VapC45 PIN-like Domain: Minibinder Mutation Problems

The target is the VapC45 PIN like domain-containing protein, from Bacteria: MSRVKPAEVSFYLDADLLGLAHVLAALRPDVTFPGDPGIVIHKRERPPCPVLTPAAKDTEWIPVAAQNRWLIITRDRRIQEHRGEIIAVRESGARMVALSGPDARGTFEQLEIVMIQWRAITQLLTKPGPFIYTATRTSLRAVSLD
The starting minibinder, 65 residues long, is the first template: MYELKLTKLQILKLAFLVRTDGFDRENVEELLGFNFGSDEAFKEAERIAKRALREYDRRAKEERR

The predicted pose of the binder on its target:
């Protein structure tokens, strides 16, 4: 009987990045996403995601991600459209990286940003929330939570 | 002489494995969906992935200028 150890999930990719989420979750055991049924990968068992559906609202899933201490990876949105998102991050202590830039529309380009910025993104895993950073191929910049 | 043929997406995924310290033969063969016939073929994939990683980093530095 083979031994499978539990995976420690570190990253949550939200509903706007499901294509990238499936790519990353196939490459690493520590990535989850809404509706993830769980999987065994590299002898680690990733549990089902407690966010059961991509349709969950920001006020529902952001506190869940904060409670689980996941680093959220999401797609950048205009600030005026996402004031509620900023409030939810500030109030829950969530830690968020938003993929931004003119070419962050497709999964390939999103994976490029993640690959280029990987070391900076993983350094954020040890930083206490709340925060939002925007990430492009060339920058990683903090967003004001005010 | 035959050379290993990889798509741009495959190369990007392999560069990501190098970046994340996940580049070993078992992971690479699972990702690519085939087994290498030789150690030399696997080492060629590694050279391609490392070159791609360096090129991505170089291009990103140039874009910051």
């Amino acid at each position: 009987m083979s031994r499978v150890k539990p995976a420690e999930v570190s990253f949550y990719l939200d509903a706007d990045l499901l294509g990238l989420a499936h790519v990353l979750a196939a490459l690493r055991p520590d990535v989850t996403f809404p509706g993830d049924p769980g999987i065994v990968i590299h002898k680690r068992e990733r549990p089902p995601c407690p966010v059961l559906t991509p349709a969950a609202k920001d006020t529902e899933w952001i506190p869940v991600a904060a409670q689980n201490r996941w680093l959220i990876i999401t797609r950048d949105r205009r600030i005026q459209e996402h004031r509620g998102e900023i409030i939810a991050v500030r109030e829950s202590g969530a830690r968020m990286v938003a993929l931004s830039g003119p070419d962050a529309r497709g999964t390939f380009e999103q994976l490029e940003i993640v690959m280029i910025q990987w070391r900076a993104i993983t350094q954020l895993l040890t930083k206490p929330g709340p925060f939002i950073y925007t990430a492009t191929r060339t920058s990683l910049r903090a967003v004001s939570l005010d | 002489m035959y050379e290993l043929k990889l798509t741009k997406l495959q190369i990007l995924k392999l560069a990501f494995l190098v970046r994340t310290d996940g580049f070993d033969r078992e992971n690479v063969e699972e990702l690519l969906g085939f087994n290498f016939g030789s150690d030399e073929a696997f080492k060629e994939a590694e050279r391609i992935a490392k070159r791609a990683l360096r090129e991505y980093d170089r291009r990103a530095k140039e874009e910051r200028r």

Every contact and every outcome below comes from a computational model; none has been measured in an experiment.

1. Problem: What's the predicted binding verdict on L12→V + R19→N + Y56→R? In the template, L12 on helix 1 rests against target F108, L111, E112 and M115. R19, near the end of the same helix, hydrogen-bonds to the backbone of target M115 and lies against W118, with the like charge of target R119 close by. Y56 on helix 3 hydrogen-bonds to target E112 and also touches M115 and I116.

Solution: Unfavorable: much weaker predicted binding, so the template stays. The model settles on no reliable pose for this mutant, so its new contacts can't be read. One plausible factor is size, since valine is smaller than leucine and may fill the space beside F108 less well, but three mutations arrive together and none can be singled out.

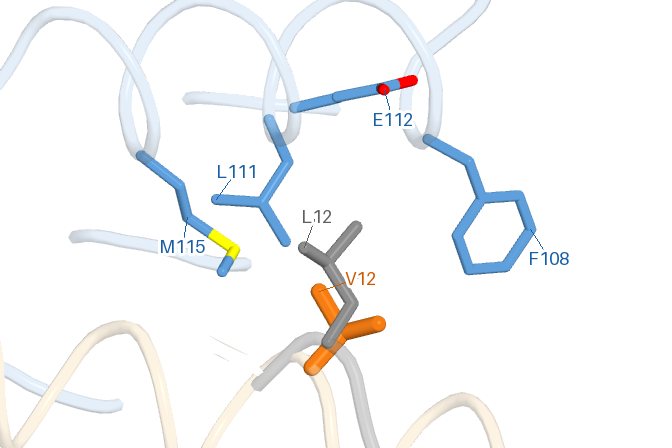
Close-up of mutation L12→V, with the old side chain in gray, the new one in orange and target residues F108, L111, E112 and M115 in blue. Only one of the repeated predictions is pictured each time, with dashes for its possible hydrogen bonds; the discussion ignores those that don't recur across predictions.

2. Problem: Tell me whether L12→R + Y56→R affects how the binder is predicted to bind the target. L12 is the helix 1 leucine set among target F108, L111, E112 and M115. Y56 is the helix 3 tyrosine that hydrogen-bonds to target E112 and leans on M115 and I116.

Solution: It seems to: predicted binding weakens by a large margin, and the template is unchanged. Again there is no dependable pose to inspect. Both mutations place a positive charge near mostly greasy target side chains, which probably costs more than any attraction to E112 returns. The pair doesn't show which arginine matters more.

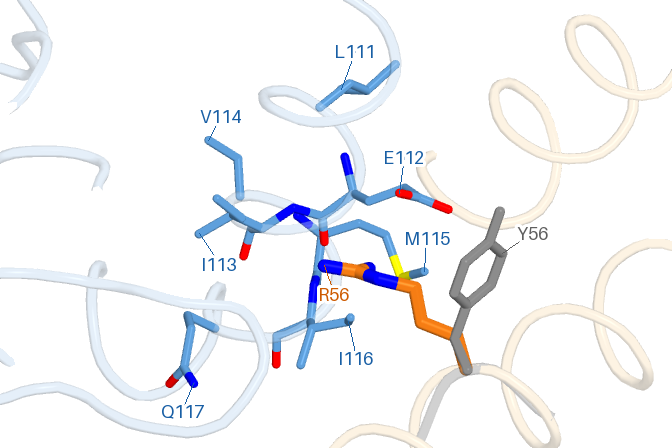
Close-up of mutation Y56→R, laid onto the earlier design's pose, with target residues L111, E112, I113, V114, M115, I116 and Q117.

3. Problem: I'm tempted to drop L12→F + L31→F + L53→F from the panel. Would that mean missing a better predicted binder? All three leucines face the target: L12 on helix 1 touches F108, L111, E112 and M115, L31 on helix 2 touches L27, and L53 on helix 3 touches M115.

Solution: No, drop it; predicted binding declines sharply, and the template holds. The mutant gives no trustworthy pose. Phenylalanine is as greasy as leucine but bulkier, so crowding is a reasonable suspicion, though the trial can't say at which of the three positions.

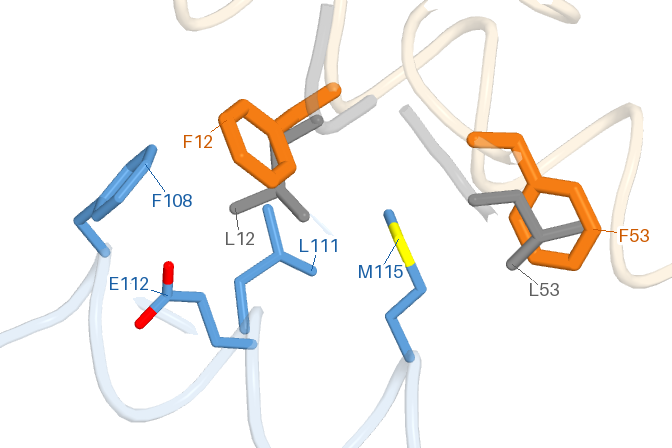
Close-up of mutations L12→F and L53→F, with target residues F108, L111, E112 and M115.

4. Problem: Which direction does predicted binding move with K8→L + L12→V + T20→N? All three residues sit on helix 1. K8 lies along target F108, L12 touches F108, L111, E112 and M115, and T20 rests against W118.

Solution: Downward, and a long way; the template stays as it is. With no confident placement for the mutant, the contacts explain little. The shorter valine may leave L12's site underfilled, but K8→L and T20→N change at the same time and could be just as responsible.

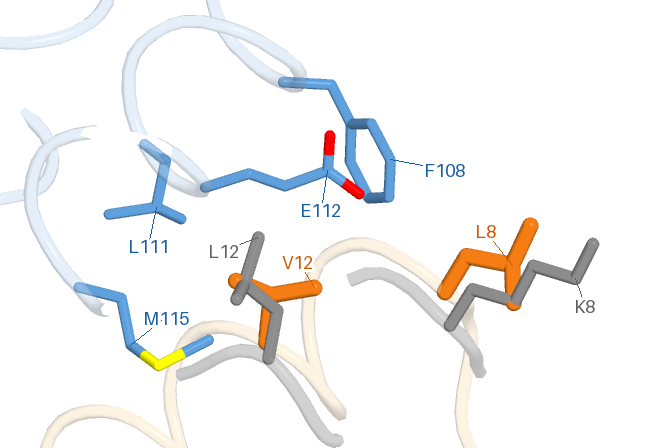
Close-up of mutations L12→V and K8→L, with target residues F108, L111, E112 and M115.

5. Problem: I'd be very thankful if you could tell me whether the L9→A variant is predicted to lose or gain affinity relative to the template. L9 is on helix 1, and its one target contact is F108.

Solution: Neither gain nor loss, as far as the model can tell, so the template is kept. A9 only grazes F108. Because this mutation stands alone, the reading is clean: most of the leucine side chain can go at little predicted cost, probably because it was doing little there.

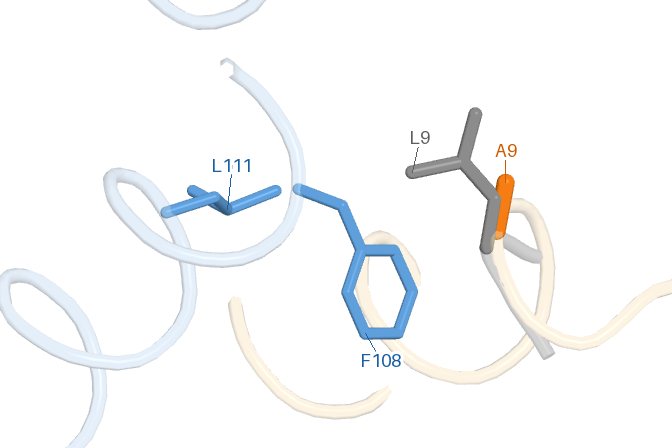
Close-up of mutation L9→A, with target residues F108 and L111.

6. Problem: What's the predicted binding verdict on R19→Q? R19, on helix 1, hydrogen-bonds to the backbone of target M115 and covers part of W118, while target R119 brings a like charge near.

Solution: Unfavorable: weaker predicted binding, and the template stands. Q19 still touches M115 and W118 but no longer makes the hydrogen bond. That loss is the likely reason, and it apparently outweighs any relief from removing a positive charge near R119. As a single mutation, this one speaks directly for the arginine.

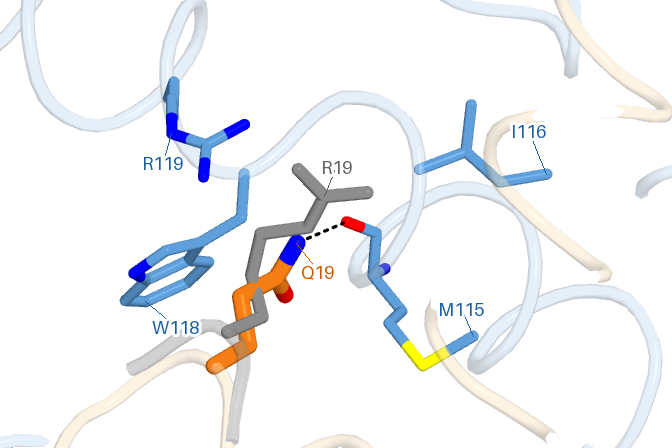
Close-up of mutation R19→Q, with target residues M115, I116, W118 and R119.

7. Problem: Tell me whether L12→V + F16→Y affects how the binder is predicted to bind the target. L12 sits on helix 1 against target F108, L111, E112 and M115. One turn further along, F16 has the widest set of contacts in the template: L24, L27, R28, L111, V114, M115 and W118.

Solution: It seems to: predicted binding weakens greatly, and the template doesn't change. The mutant has no pose firm enough to compare. Tyrosine keeps the aromatic ring but adds a polar hydroxyl in largely greasy surroundings, a possible penalty. Valine at 12 may contribute too, and the two effects can't be separated.

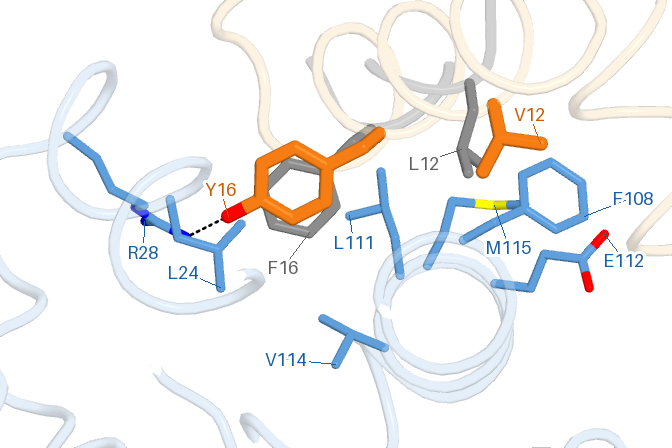
Close-up of mutations F16→Y and L12→V, with target residues L24, R28, F108, L111, E112, V114 and M115.

8. Problem: I'm tempted to drop F16→L + R19→E + Y56→R from the panel. Would that mean missing a better predicted binder? F16 is the helix 1 aromatic with contacts from target L24 to W118. R19 holds the backbone of M115 and touches W118. Y56, on helix 3, hydrogen-bonds to E112 and touches M115 and I116.

Solution: No, drop it; predicted binding falls far below the template, which remains. No clear pose emerges. Leucine gives up F16's aromatic ring in the busiest part of the interface, which may hurt, but the two charge-changing mutations beside it leave the blame shared.

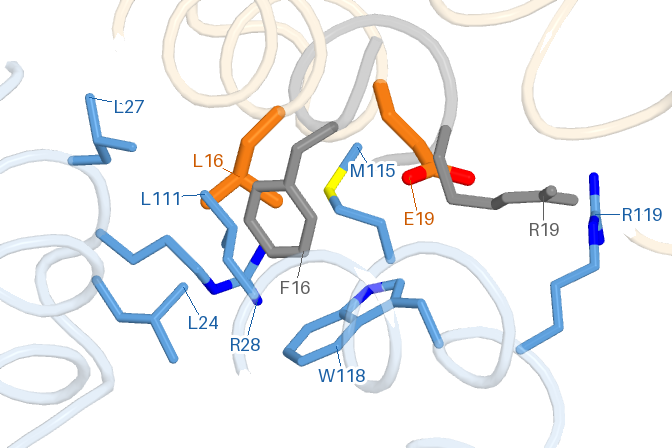
Close-up of mutations F16→L and R19→E, with target residues L24, L27, R28, L111, M115, W118 and R119.

9. Problem: Which direction does predicted binding move with L9→M? The template still has L9 on helix 1, touching only target F108.

Solution: Upward. M9 keeps F108 and adds target T107. Methionine is longer and more flexible than leucine while staying greasy, so the extra reach is the likely benefit. This is a single mutation, so the predicted gain belongs to it. The template now carries M9.

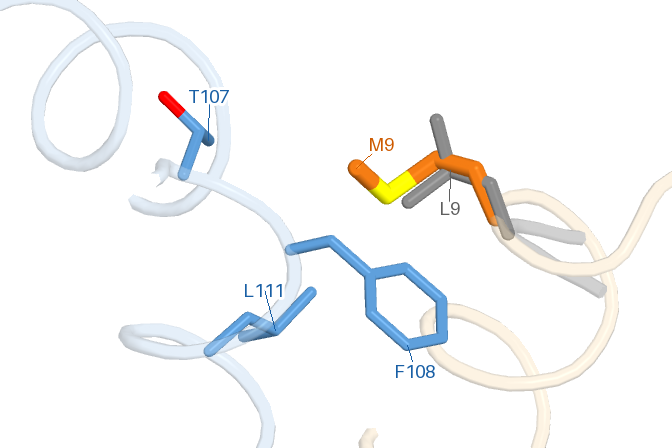
Close-up of mutation L9→M, with target residues T107, F108 and L111.

10. Problem: I'd be very thankful if you could tell me whether the L12→M + R19→M + E30→Q variant is predicted to lose or gain affinity relative to the template. L12 touches target F108, L111, E112 and M115. R19 hydrogen-bonds to the backbone of M115 and touches M115 and W118. E30, on helix 2, just brushes I41 and H42.

Solution: It loses affinity, by the model's estimate, and the M9 template stays. M12 keeps all four of leucine's contacts, and M19 still meets M115 and W118 but without the hydrogen bond. Q30 only skims V40 and I41. Elsewhere, A15 reaches M115 and R59 forms a salt bridge with E112, while L53 loses M115 and R64 loses T138. The missing R19 hydrogen bond is a fair suspect, though not an isolated one.

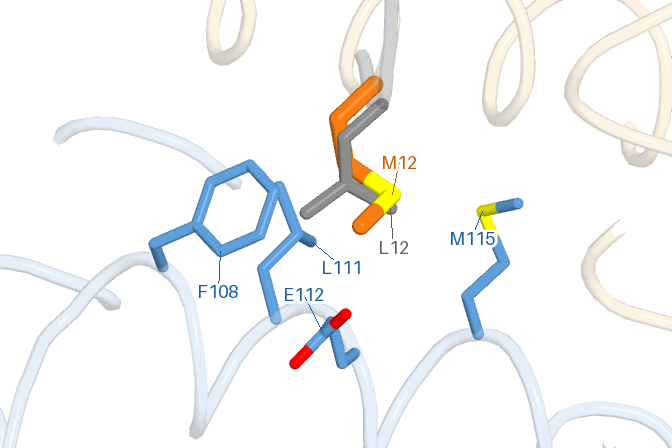
Close-up of mutation L12→M, with target residues F108, L111, E112 and M115.

11. Problem: What's the predicted binding verdict on L12→M + E63→P? L12 holds its helix 1 place among target F108, L111, E112 and M115. E63, on helix 3, forms a salt bridge with target R137.

Solution: Unfavorable: much weaker predicted binding, with no change to the template. M12 again matches leucine's contacts, but P63 has no lasting contact with the target. Y56 loses its hydrogen bond to E112, and R64 loses T138. In return, A15 touches M115, and R59 gains a salt bridge with E112 and a hydrogen bond from its own backbone to R137. Proline can't carry the charge that E63 offers R137, a likely part of the loss.

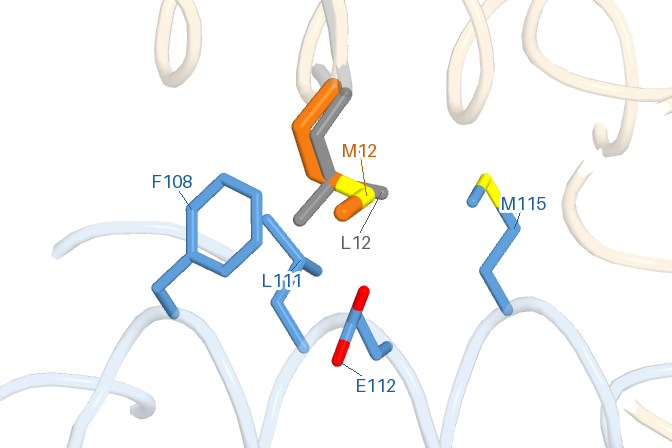
Close-up of mutation L12→M, with target residues F108, L111, E112 and M115.

12. Problem: Tell me whether L17→Y + G22→E affects how the binder is predicted to bind the target. L17, on helix 1, touches target L27. G22 lies in the loop after that helix and has no steady contact.

Solution: It seems to: predicted binding improves. Y17 keeps L27, hydrogen-bonds to that residue's backbone, and both touches and hydrogen-bonds to H42. E22 forms a salt bridge with target R28, while K13 lets go of V23. The new polar and charged partners probably help, but the two mutations share the credit. The template now carries M9, Y17 and E22.

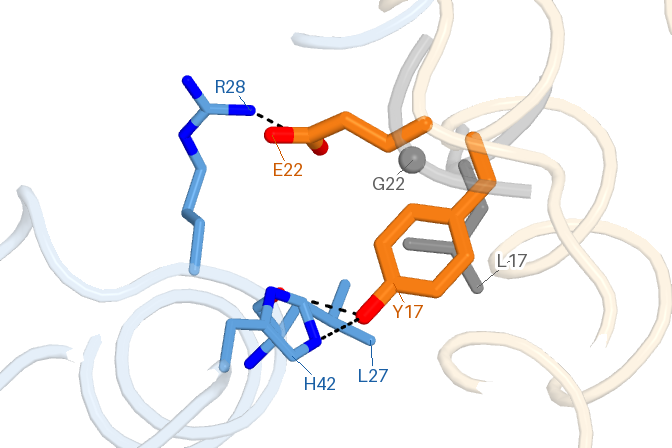
Close-up of mutations L17→Y and G22→E, with target residues L27, R28 and H42.

13. Problem: I'm tempted to drop D24→E + G37→E + Y56→A from the panel. Would that mean missing a better predicted binder? D24 and G37 are loop residues without steady target contacts. Y56, on helix 3, hydrogen-bonds to target E112 and touches E112, M115 and I116.

Solution: Yes, keep it; it is predicted to bind better. E24 and E37 still touch nothing steadily, and A56 keeps only I116. F16 gains L111 and A60 gains R137, while K8 loses F108. These contacts don't clearly explain the gain, and it can't be assigned to one mutation. The template takes on E24, E37 and A56.

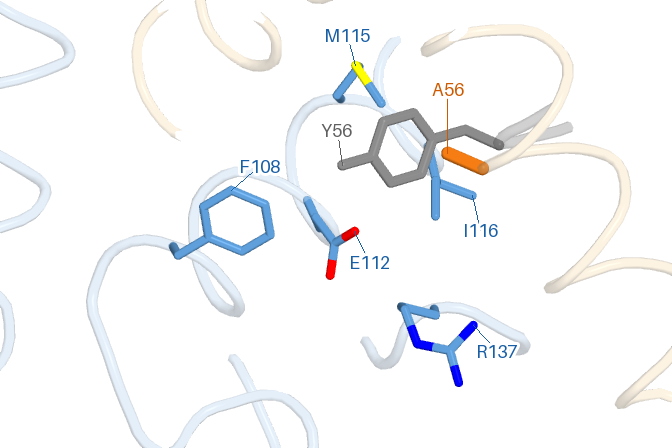
Close-up of mutation Y56→A, with target residues F108, E112, M115, I116 and R137.

14. Problem: Which direction does predicted binding move with K13→R + R64→K? K13, on helix 1, lies against target V23 and L27. R64, near the end of helix 3, rests on T138.

Solution: Downward, and steeply; the template is retained. R13 touches the same two residues, and K64 makes only passing contact with T138. F16 even gains V114, and R59 gains a salt bridge with E112. Both mutations preserve positive charge, so the listed contacts don't account for so large a predicted drop.

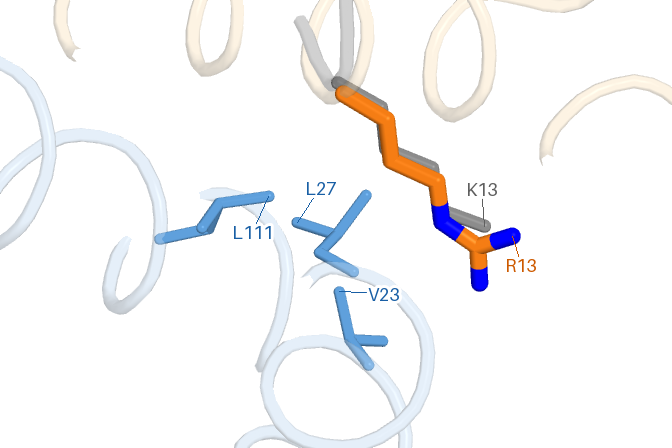
Close-up of mutation K13→R, with target residues V23, L27 and L111.

15. Problem: I'd be very thankful if you could tell me whether the R19→E + L31→Q + D57→R variant is predicted to lose or gain affinity relative to the template. R19 hydrogen-bonds to the backbone of target M115 and touches M115 and W118. L31, on helix 2, meets L27. D57, on helix 3, scarcely reaches I116.

Solution: It loses a great deal of predicted affinity, and the template stays. The model offers no firm pose. Glutamine puts a polar group where leucine met greasy L27, which may be unhelpful, but charges also reverse at 19 and 57, so the cause remains open.

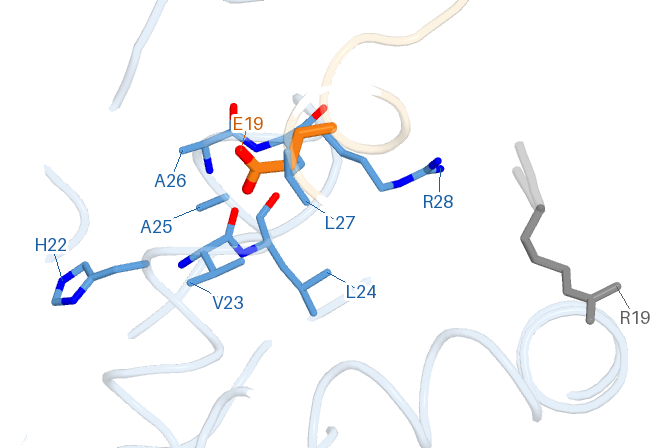
Close-up of mutation R19→E, laid onto the earlier design's pose, with target residues H22, V23, L24, A25, A26, L27 and R28.

16. Problem: What's the predicted binding verdict on T20→I + L31→Y + A56→M? T20, on helix 1, touches target W118. L31, on helix 2, touches L27, and A56, on helix 3, touches I116.

Solution: Unfavorable: far weaker predicted binding, so the template is unchanged. I20 and Y31 keep their partners, and M56 adds M115. K8 also returns to F108. Against that, F16 loses L111, R19 no longer touches the M115 side chain, R59 comes near the like charge of R137, and E22 loses its salt bridge with R28. That lost charge pair may be part of the reason, but three mutations share the result.

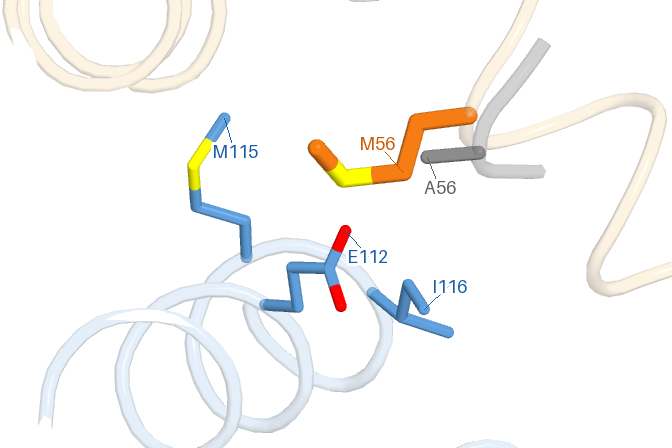
Close-up of mutation A56→M, with target residues E112, M115 and I116.

The best design overall is the template from problem 13, predicted to bind far better than the start. It carries L9→M, L17→Y, G22→E, D24→E, G37→E and Y56→A: MYELKLTKMQILKLAFYVRTDEFERENVEELLGFNFESDEAFKEAERIAKRALREADRRAKEERR

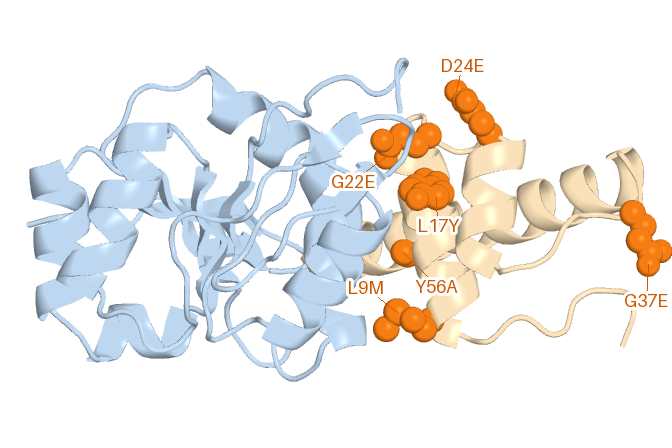
The whole final complex, with the target in pale blue, the binder in pale orange and the side chains that differ from the start shown as orange spheres.

What this target wants from a binder, as far as the predictions go, is a greasy helix 1 with well-placed polar partners around it. F16 and L12 carry the center, against target residues such as L27, L111 and M115. The predictions favor keeping the phenylalanine and the leucine: every mutant changing either one falls, though always with other mutations alongside. Position 9 is more forgiving, with alanine neutral and methionine, which reaches T107, better.

R19 has the clearest case for a specific polar side chain. Glutamine alone weakens predicted binding, and asparagine, glutamate and methionine appear only in losing groups. Y17 and E22, which meet H42, L27 and R28, are favored as a pair. On helix 3, E63 suits the positive charge of R137, and proline there is best avoided. At 56, small alanine belongs to a winning group, while arginine and methionine appear only in losing ones.

Be wary, too, of replacing L31, since phenylalanine, glutamine and tyrosine all sit in losing groups, and of assuming that a like-for-like swap such as K13→R + R64→K is harmless. Above all, retained contacts don't guarantee a good prediction, and grouped mutations leave open which change matters.